The target is an Mth938 domain-containing protein from Neognathae, the group that includes most living birds. The site in question is made mostly of loops, with contributions from a helix and a strand, and it includes the very end of the chain shown here.

Target sequence: MSSPEIASLSWGQMKVKGCSTTYKDCKVWPGGSRTWDWRETGTNHSPGVQPADLEEVVKKGVKTLVIGRGMSEALQVPQSTVDYLKRNGIDVLVLQTEKAVAEYNALAARGVQVGGVFHSTC

The binder is a 75-residue minibinder that meets this site with two helices.

Starting sequence: SMIRRLERRIRFLQELNLALHEEKVRVEAAARANGNDPDLLRTVRELIQMKIRIDTTINALETELDREEARVAAQ

On the binder's first helix, N17, L18 and H21 gather around target W11. On the second, I48 and K51 meet target S72, while I52 and D55 lie against target H45 and C122. Further along, binder D55 and N59 reach target K24, and binder E62, T63 and D66 engage target R39. All structures here are predicted, and every verdict on binding is computed from them rather than measured.

Each round mutates the best design so far, called the reference, and is judged against it.

## Round 1: K51R

Introduced into the binder, K51R gives a predicted affinity that is severely compromised. The lysine lies against target W11 and C122 and hydrogen bonds to S72, whereas the arginine variant has no reliable placement on the target. The charge is the same, so the broader, longer arginine may simply fit poorly here. The starting design remains the reference.

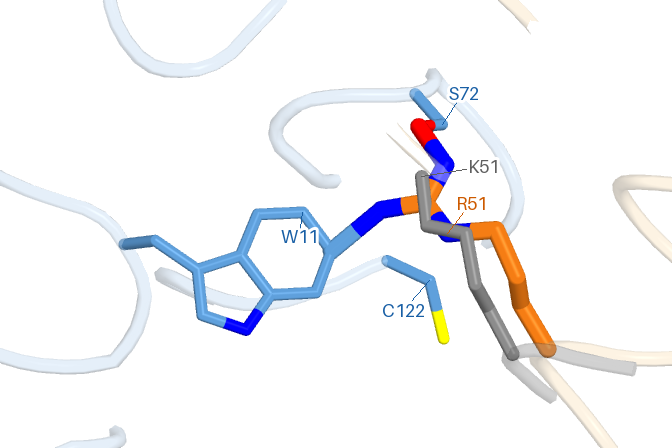
K51R beside target W11, S72 and C122, with the old side chain in gray, the new one in orange and target residues in blue. Only one of the repeated predictions is pictured each time, with dashes for its possible hydrogen bonds; a bond that most other predictions lack is treated as absent in the text.

## Round 2: I52V

With I52V, the binder's modelled hold on the target tightens. Isoleucine touches target H45, A74 and C122; valine keeps H45 and C122 and gives up A74. Both are branched and hydrophobic, but valine is one carbon smaller, which may let the helix settle more comfortably against these loops. I52V is carried forward.

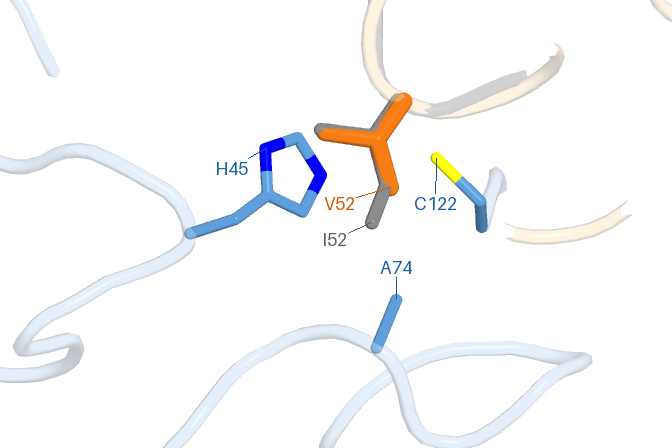
I52V with target H45, A74 and C122.

## Round 3: Q14E and N59L

Binding-wise, the variant with Q14E and N59L is predicted to be improved. Binder Q14 only grazes target W11, while E14 forms a salt bridge with target K24. At binder position 59, a hydrogen bond to that lysine gives way to leucine packing against target W38 and R39, whose ring and aliphatic stem offer nonpolar surface.

Target K24 also trades its salt bridge with binder D55 for one with E62. The gain could come from the new charge pairing, the new packing or both, and the two mutations enter the reference together.

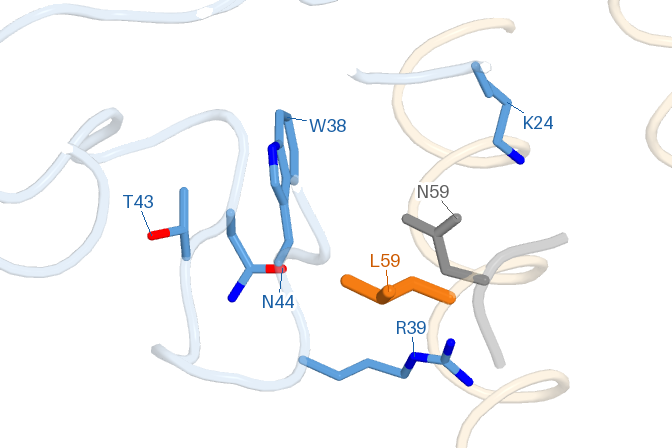
N59L with target K24, W38, R39, T43 and N44.

## Round 4: L18M

In the L18M variant, predicted recognition of the target is poorer. Methionine rests on target W11 just as leucine does, so the contacts alone do not explain the drop. Leucine's particular shape may suit the indole ring better, and it stays in the reference.

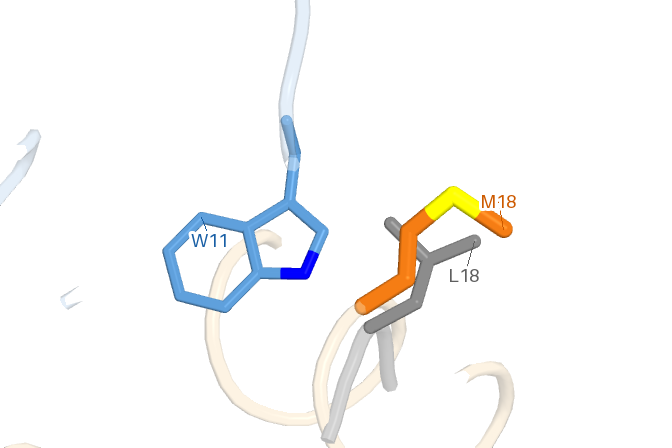
L18M next to target W11.

## Round 5: L18F

The L18F variant is expected to be a weaker binder than the reference. Phenylalanine also lies against target W11, but far away on the other helix, binder E62 stops packing against target R39. The larger ring may shift how the binder sits. The mutation is left behind.

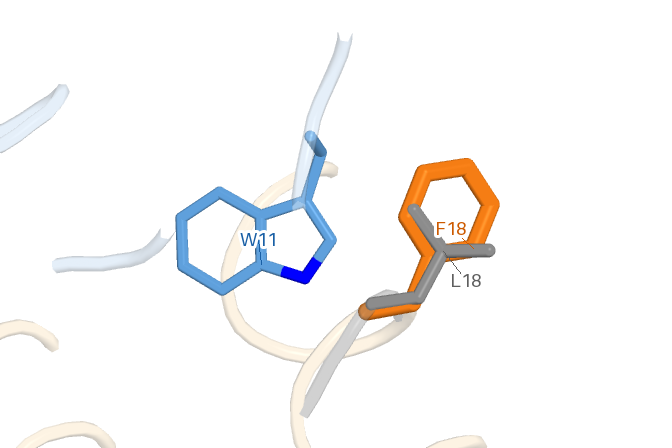
L18F next to target W11.

## Round 6: I58Y and E62D

With I58Y and E62D on the binder, computed affinity falls far below that of the reference. Binder I58 only brushes target K24, whereas Y58 meets W11, T121 and C122, and the binder docks in a different orientation. E62 has a salt bridge to target K24, along with packing and a backbone hydrogen bond to R39. The shorter D62 keeps none of these and just skims target H45.

The bulky tyrosine, the aspartate's reduced reach or both could be behind the rearrangement. Neither is kept.

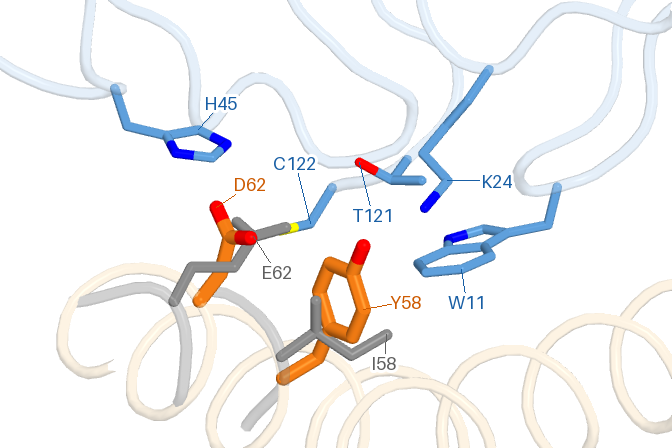
I58Y and E62D with target W11, K24, H45, T121 and C122, the old binder superimposed on the new pose.

## Round 7: V52F and D55R

Together, V52F and D55R give a predicted affinity that is badly compromised. In the reference, both positions sit against target H45 and C122, and D55 hydrogen bonds to target T121. The variant cannot be placed with confidence. Crowding from two larger side chains and the charge reversal at position 55 are plausible causes, though this round cannot separate them. The reference stands.

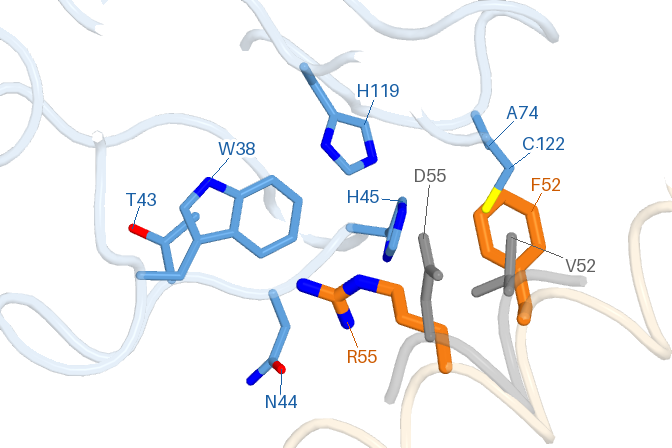
V52F and D55R, superimposed on the earlier design's pose, near target residues including H45, A74, H119 and C122.

## Round 8: K51H

With K51H, the predicted hold on the target is essentially unchanged. Histidine keeps the contact with target C122 but loses lysine's packing against W11 and its hydrogen bond to S72. Binder V52 also slips off target C122.

Meanwhile, the binder's own K24 picks up a hydrogen bond to target S72, which may offset those losses. Set beside the arginine result, this suggests that fit matters more than positive charge at position 51. The reference keeps its lysine.

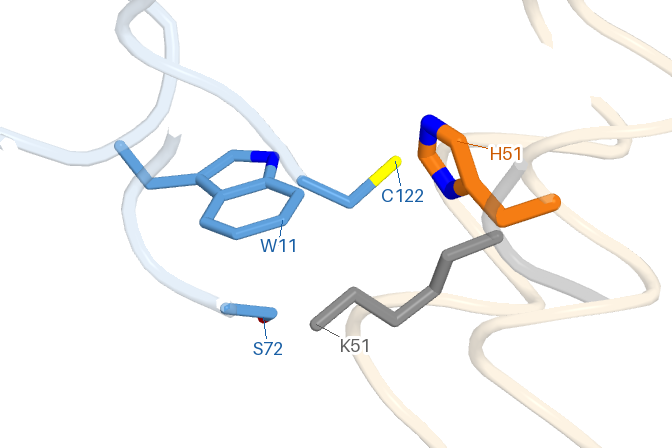
K51H with target W11, S72 and C122.

## Round 9: L18G and R53K

In terms of modelled binding, the variant with L18G and R53K is impaired. Glycine has no side chain to offer, and leucine's contact with target W11 all but disappears. Binder position 53 makes no consistent contact with the target as either arginine or lysine. Lost packing and glycine's low helix propensity make L18G the likelier cause, but it is not tested alone. Both mutations are dropped.

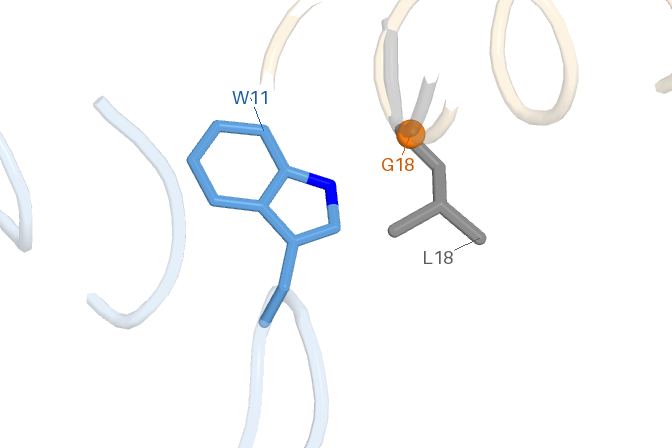
L18G next to target W11.

## Round 10: L18I

In the L18I variant, computed recognition of the target is much poorer. Unlike leucine, isoleucine hardly reaches target W11, and neighbouring binder N17 loses its contact with that ring too. The two side chains are isomers, so the difference probably lies in shape: isoleucine branches closer to the backbone and presents its bulk differently. L18 stays.

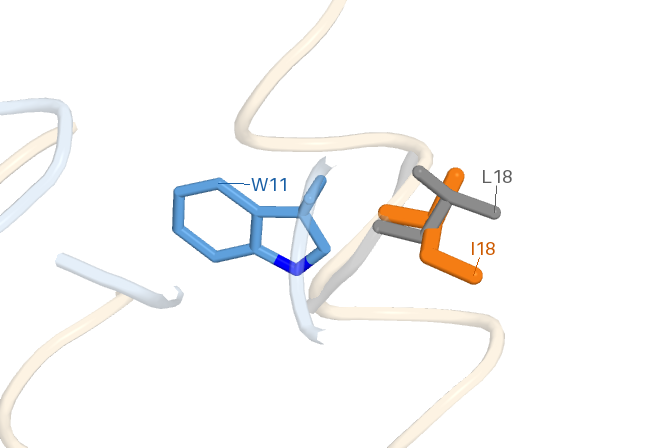
L18I next to target W11.

## Round 11: L18W

The L18W variant is predicted to be a far weaker binder than the reference. The new tryptophan does lie against target W11, but binder N17 again loses its contact, perhaps pushed off by the large ring. Taken together, the substitutions at position 18 suggest that hydrophobicity is not enough and that leucine's size and branching both matter. The reference is retained.

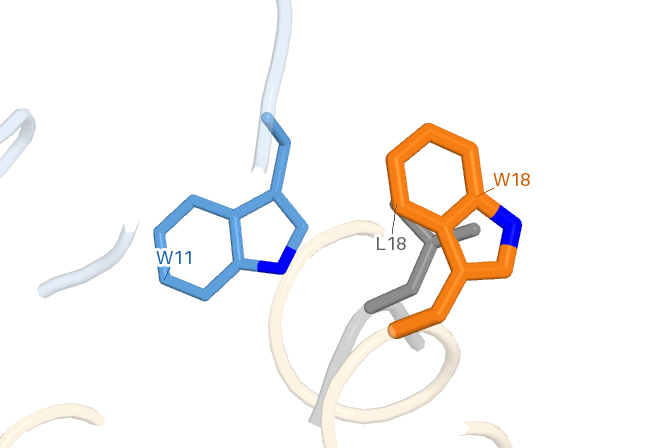
L18W next to target W11.

## Round 12: H21Y

With H21Y on the binder, modelled affinity drops sharply relative to the reference. Tyrosine preserves histidine's contact with target W11 and adds M71, and binder K24 gains a hydrogen bond to target S72. At the other end of the site, however, binder L59 comes off target W38, and E62 no longer packs against target R39. The longer side chain may buy local contact by tilting the binder away from that helix. H21 stays.

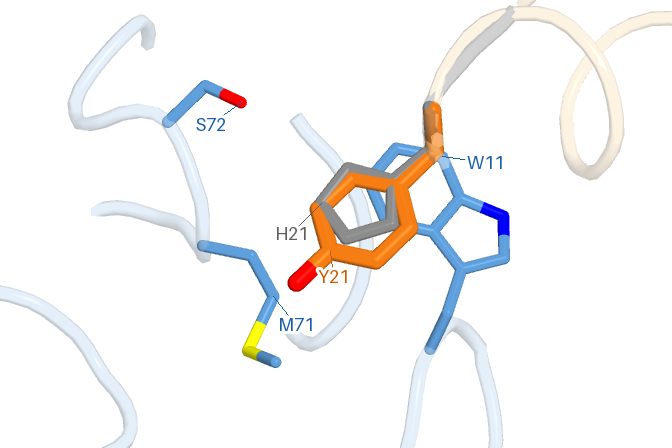
H21Y with target W11, M71 and S72.

## Round 13: N17M and T63Q

Introduced as a pair, N17M and T63Q leave the expected affinity greatly reduced. Methionine touches target W11 as asparagine does, and Q63 rests on target R39, which T63 only grazes in the reference. Binder D55 even gains a hydrogen bond to target H45. These contacts do not account for the loss, and neither mutation can be singled out. Both are set aside.

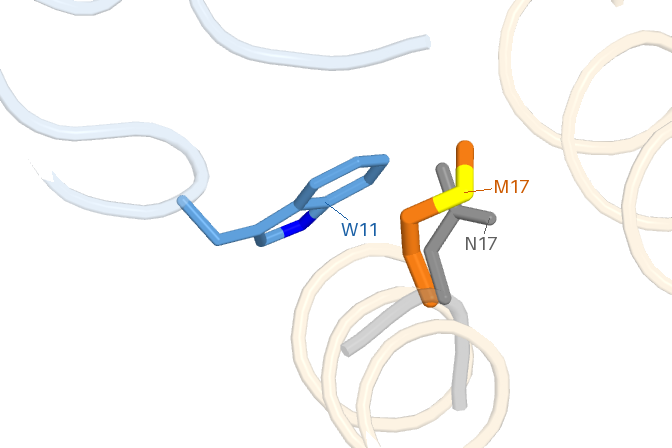
N17M next to target W11.

## Round 14: K24H

With K24H in the binder's first helix, the predicted hold on the target tightens. Lysine and histidine both make only glancing contact with target S72, so no new interaction explains the gain. One possibility is that a compact, mostly neutral side chain is easier to accommodate at the rim of the interface than a long, charged one. K24H joins the reference.

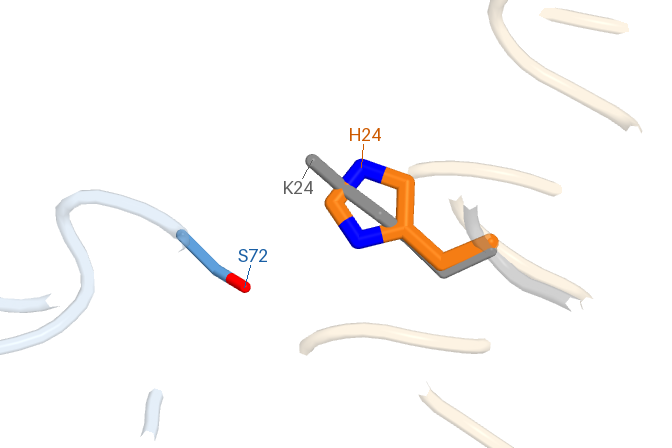
Binder K24H next to target S72.

## Round 15: E62P

Binding-wise, the E62P variant is predicted to be impaired. Glutamate supplies a salt bridge to target K24 and a backbone hydrogen bond to R39; proline loses both and scarcely meets R39. Other binder residues adjust: D55 pairs with target K24 and hydrogen bonds to H119, and T63 hydrogen bonds to target R39. These additions apparently fall short of replacing the glutamate, and proline may also distort the helix. E62 is kept.

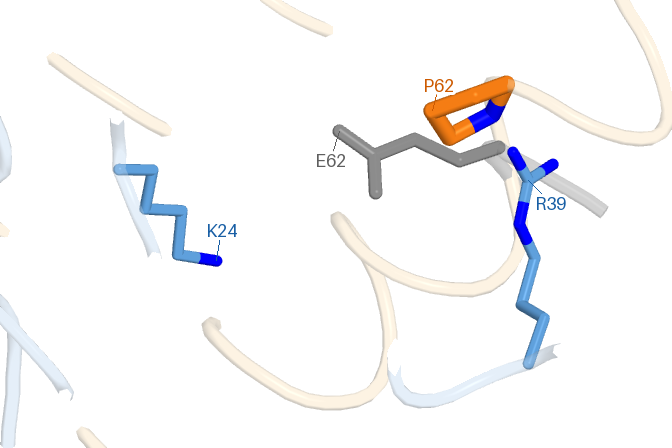
E62P with target K24 and R39.

## Round 16: H21L and T63Q

In the variant with H21L and T63Q, modelled recognition of the target is far poorer. The binder adopts a different pose, with L21 against target Q13 in place of histidine's contact with W11. Position 63 goes from brushing target R39 to having no stable partner.

Losing the histidine ring beside W11 could unseat the first helix. However, T63Q is also part of the large drop in round 13 and is never tried alone, so it cannot be cleared. Neither mutation is carried forward.

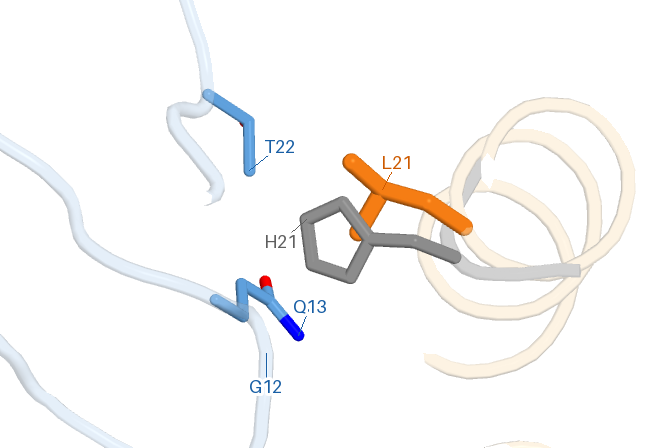
H21L with target G12, Q13 and T22, the old binder superimposed on the new pose.

## Round 17: D66Q

The D66Q variant is about level with the reference in predicted binding. Aspartate forms a salt bridge with target R39, while glutamine makes only marginal contact. A charge pair at the edge of an interface competes with water, which may be why this one is worth so little. The reference keeps D66.

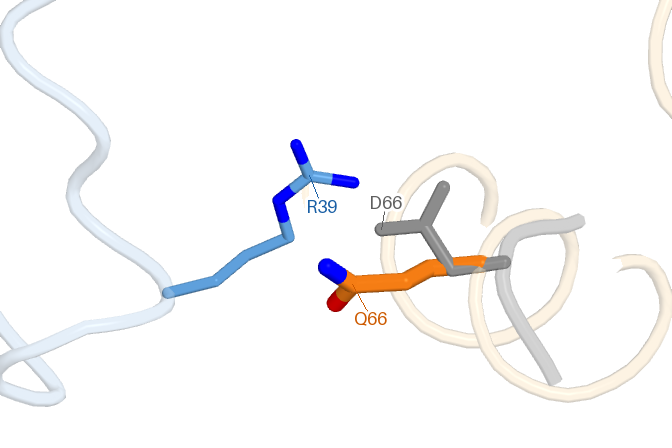
D66Q next to target R39.

## What this target wants

The best design of the series carries Q14E, K24H, I52V and N59L. Its predicted binding is far better than that of the starting design, and its interface is modelled with confidence.

Final sequence: SMIRRLERRIRFLEELNLALHEEHVRVEAAARANGNDPDLLRTVRELIQMKVRIDTTILALETELDREEARVAAQ

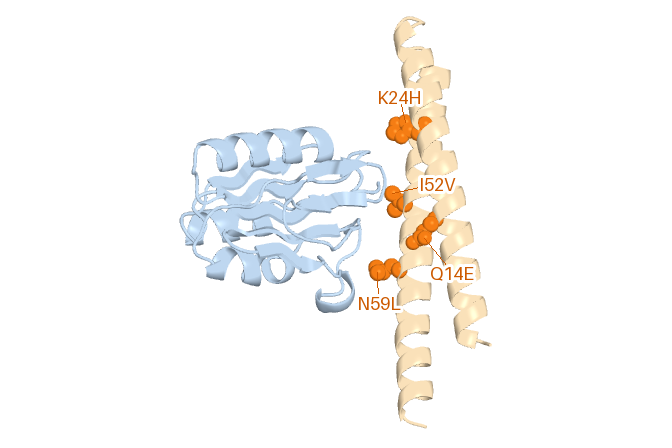
The whole final complex, with the target in pale blue, the binder in pale orange and side chains that differ from the start as orange spheres.

Around target W11, the predictions favor binder N17, L18 and H21. The evidence is firmest for leucine at 18, which outranks methionine, isoleucine and the larger aromatics. Tyrosine at 21 is also one to avoid, despite its extra contact. At binder position 24, on the rim, histidine is preferred to lysine.

In the middle of the site, the predictions favor modestly sized side chains against target H45, S72 and C122. Alongside binder I48, that means lysine or histidine rather than arginine at 51, valine at 52, and an aspartate at 55 that hydrogen bonds to target T121. Enlarging 52 and 55 together is strongly disfavored.

Toward target K24, W38 and R39, the favored arrangement is a hydrophobic leucine at binder position 59 and a glutamate at 62 that reaches the target lysine. Glutamate at 14 arrives with that leucine, although its salt bridge is not among the final design's contacts. Proline at 62 and the combination of I58Y with E62D are best avoided, while the charge at 66 appears dispensable. Across the site, the predictions favor side chains that fit while leaving both ends of the interface seated.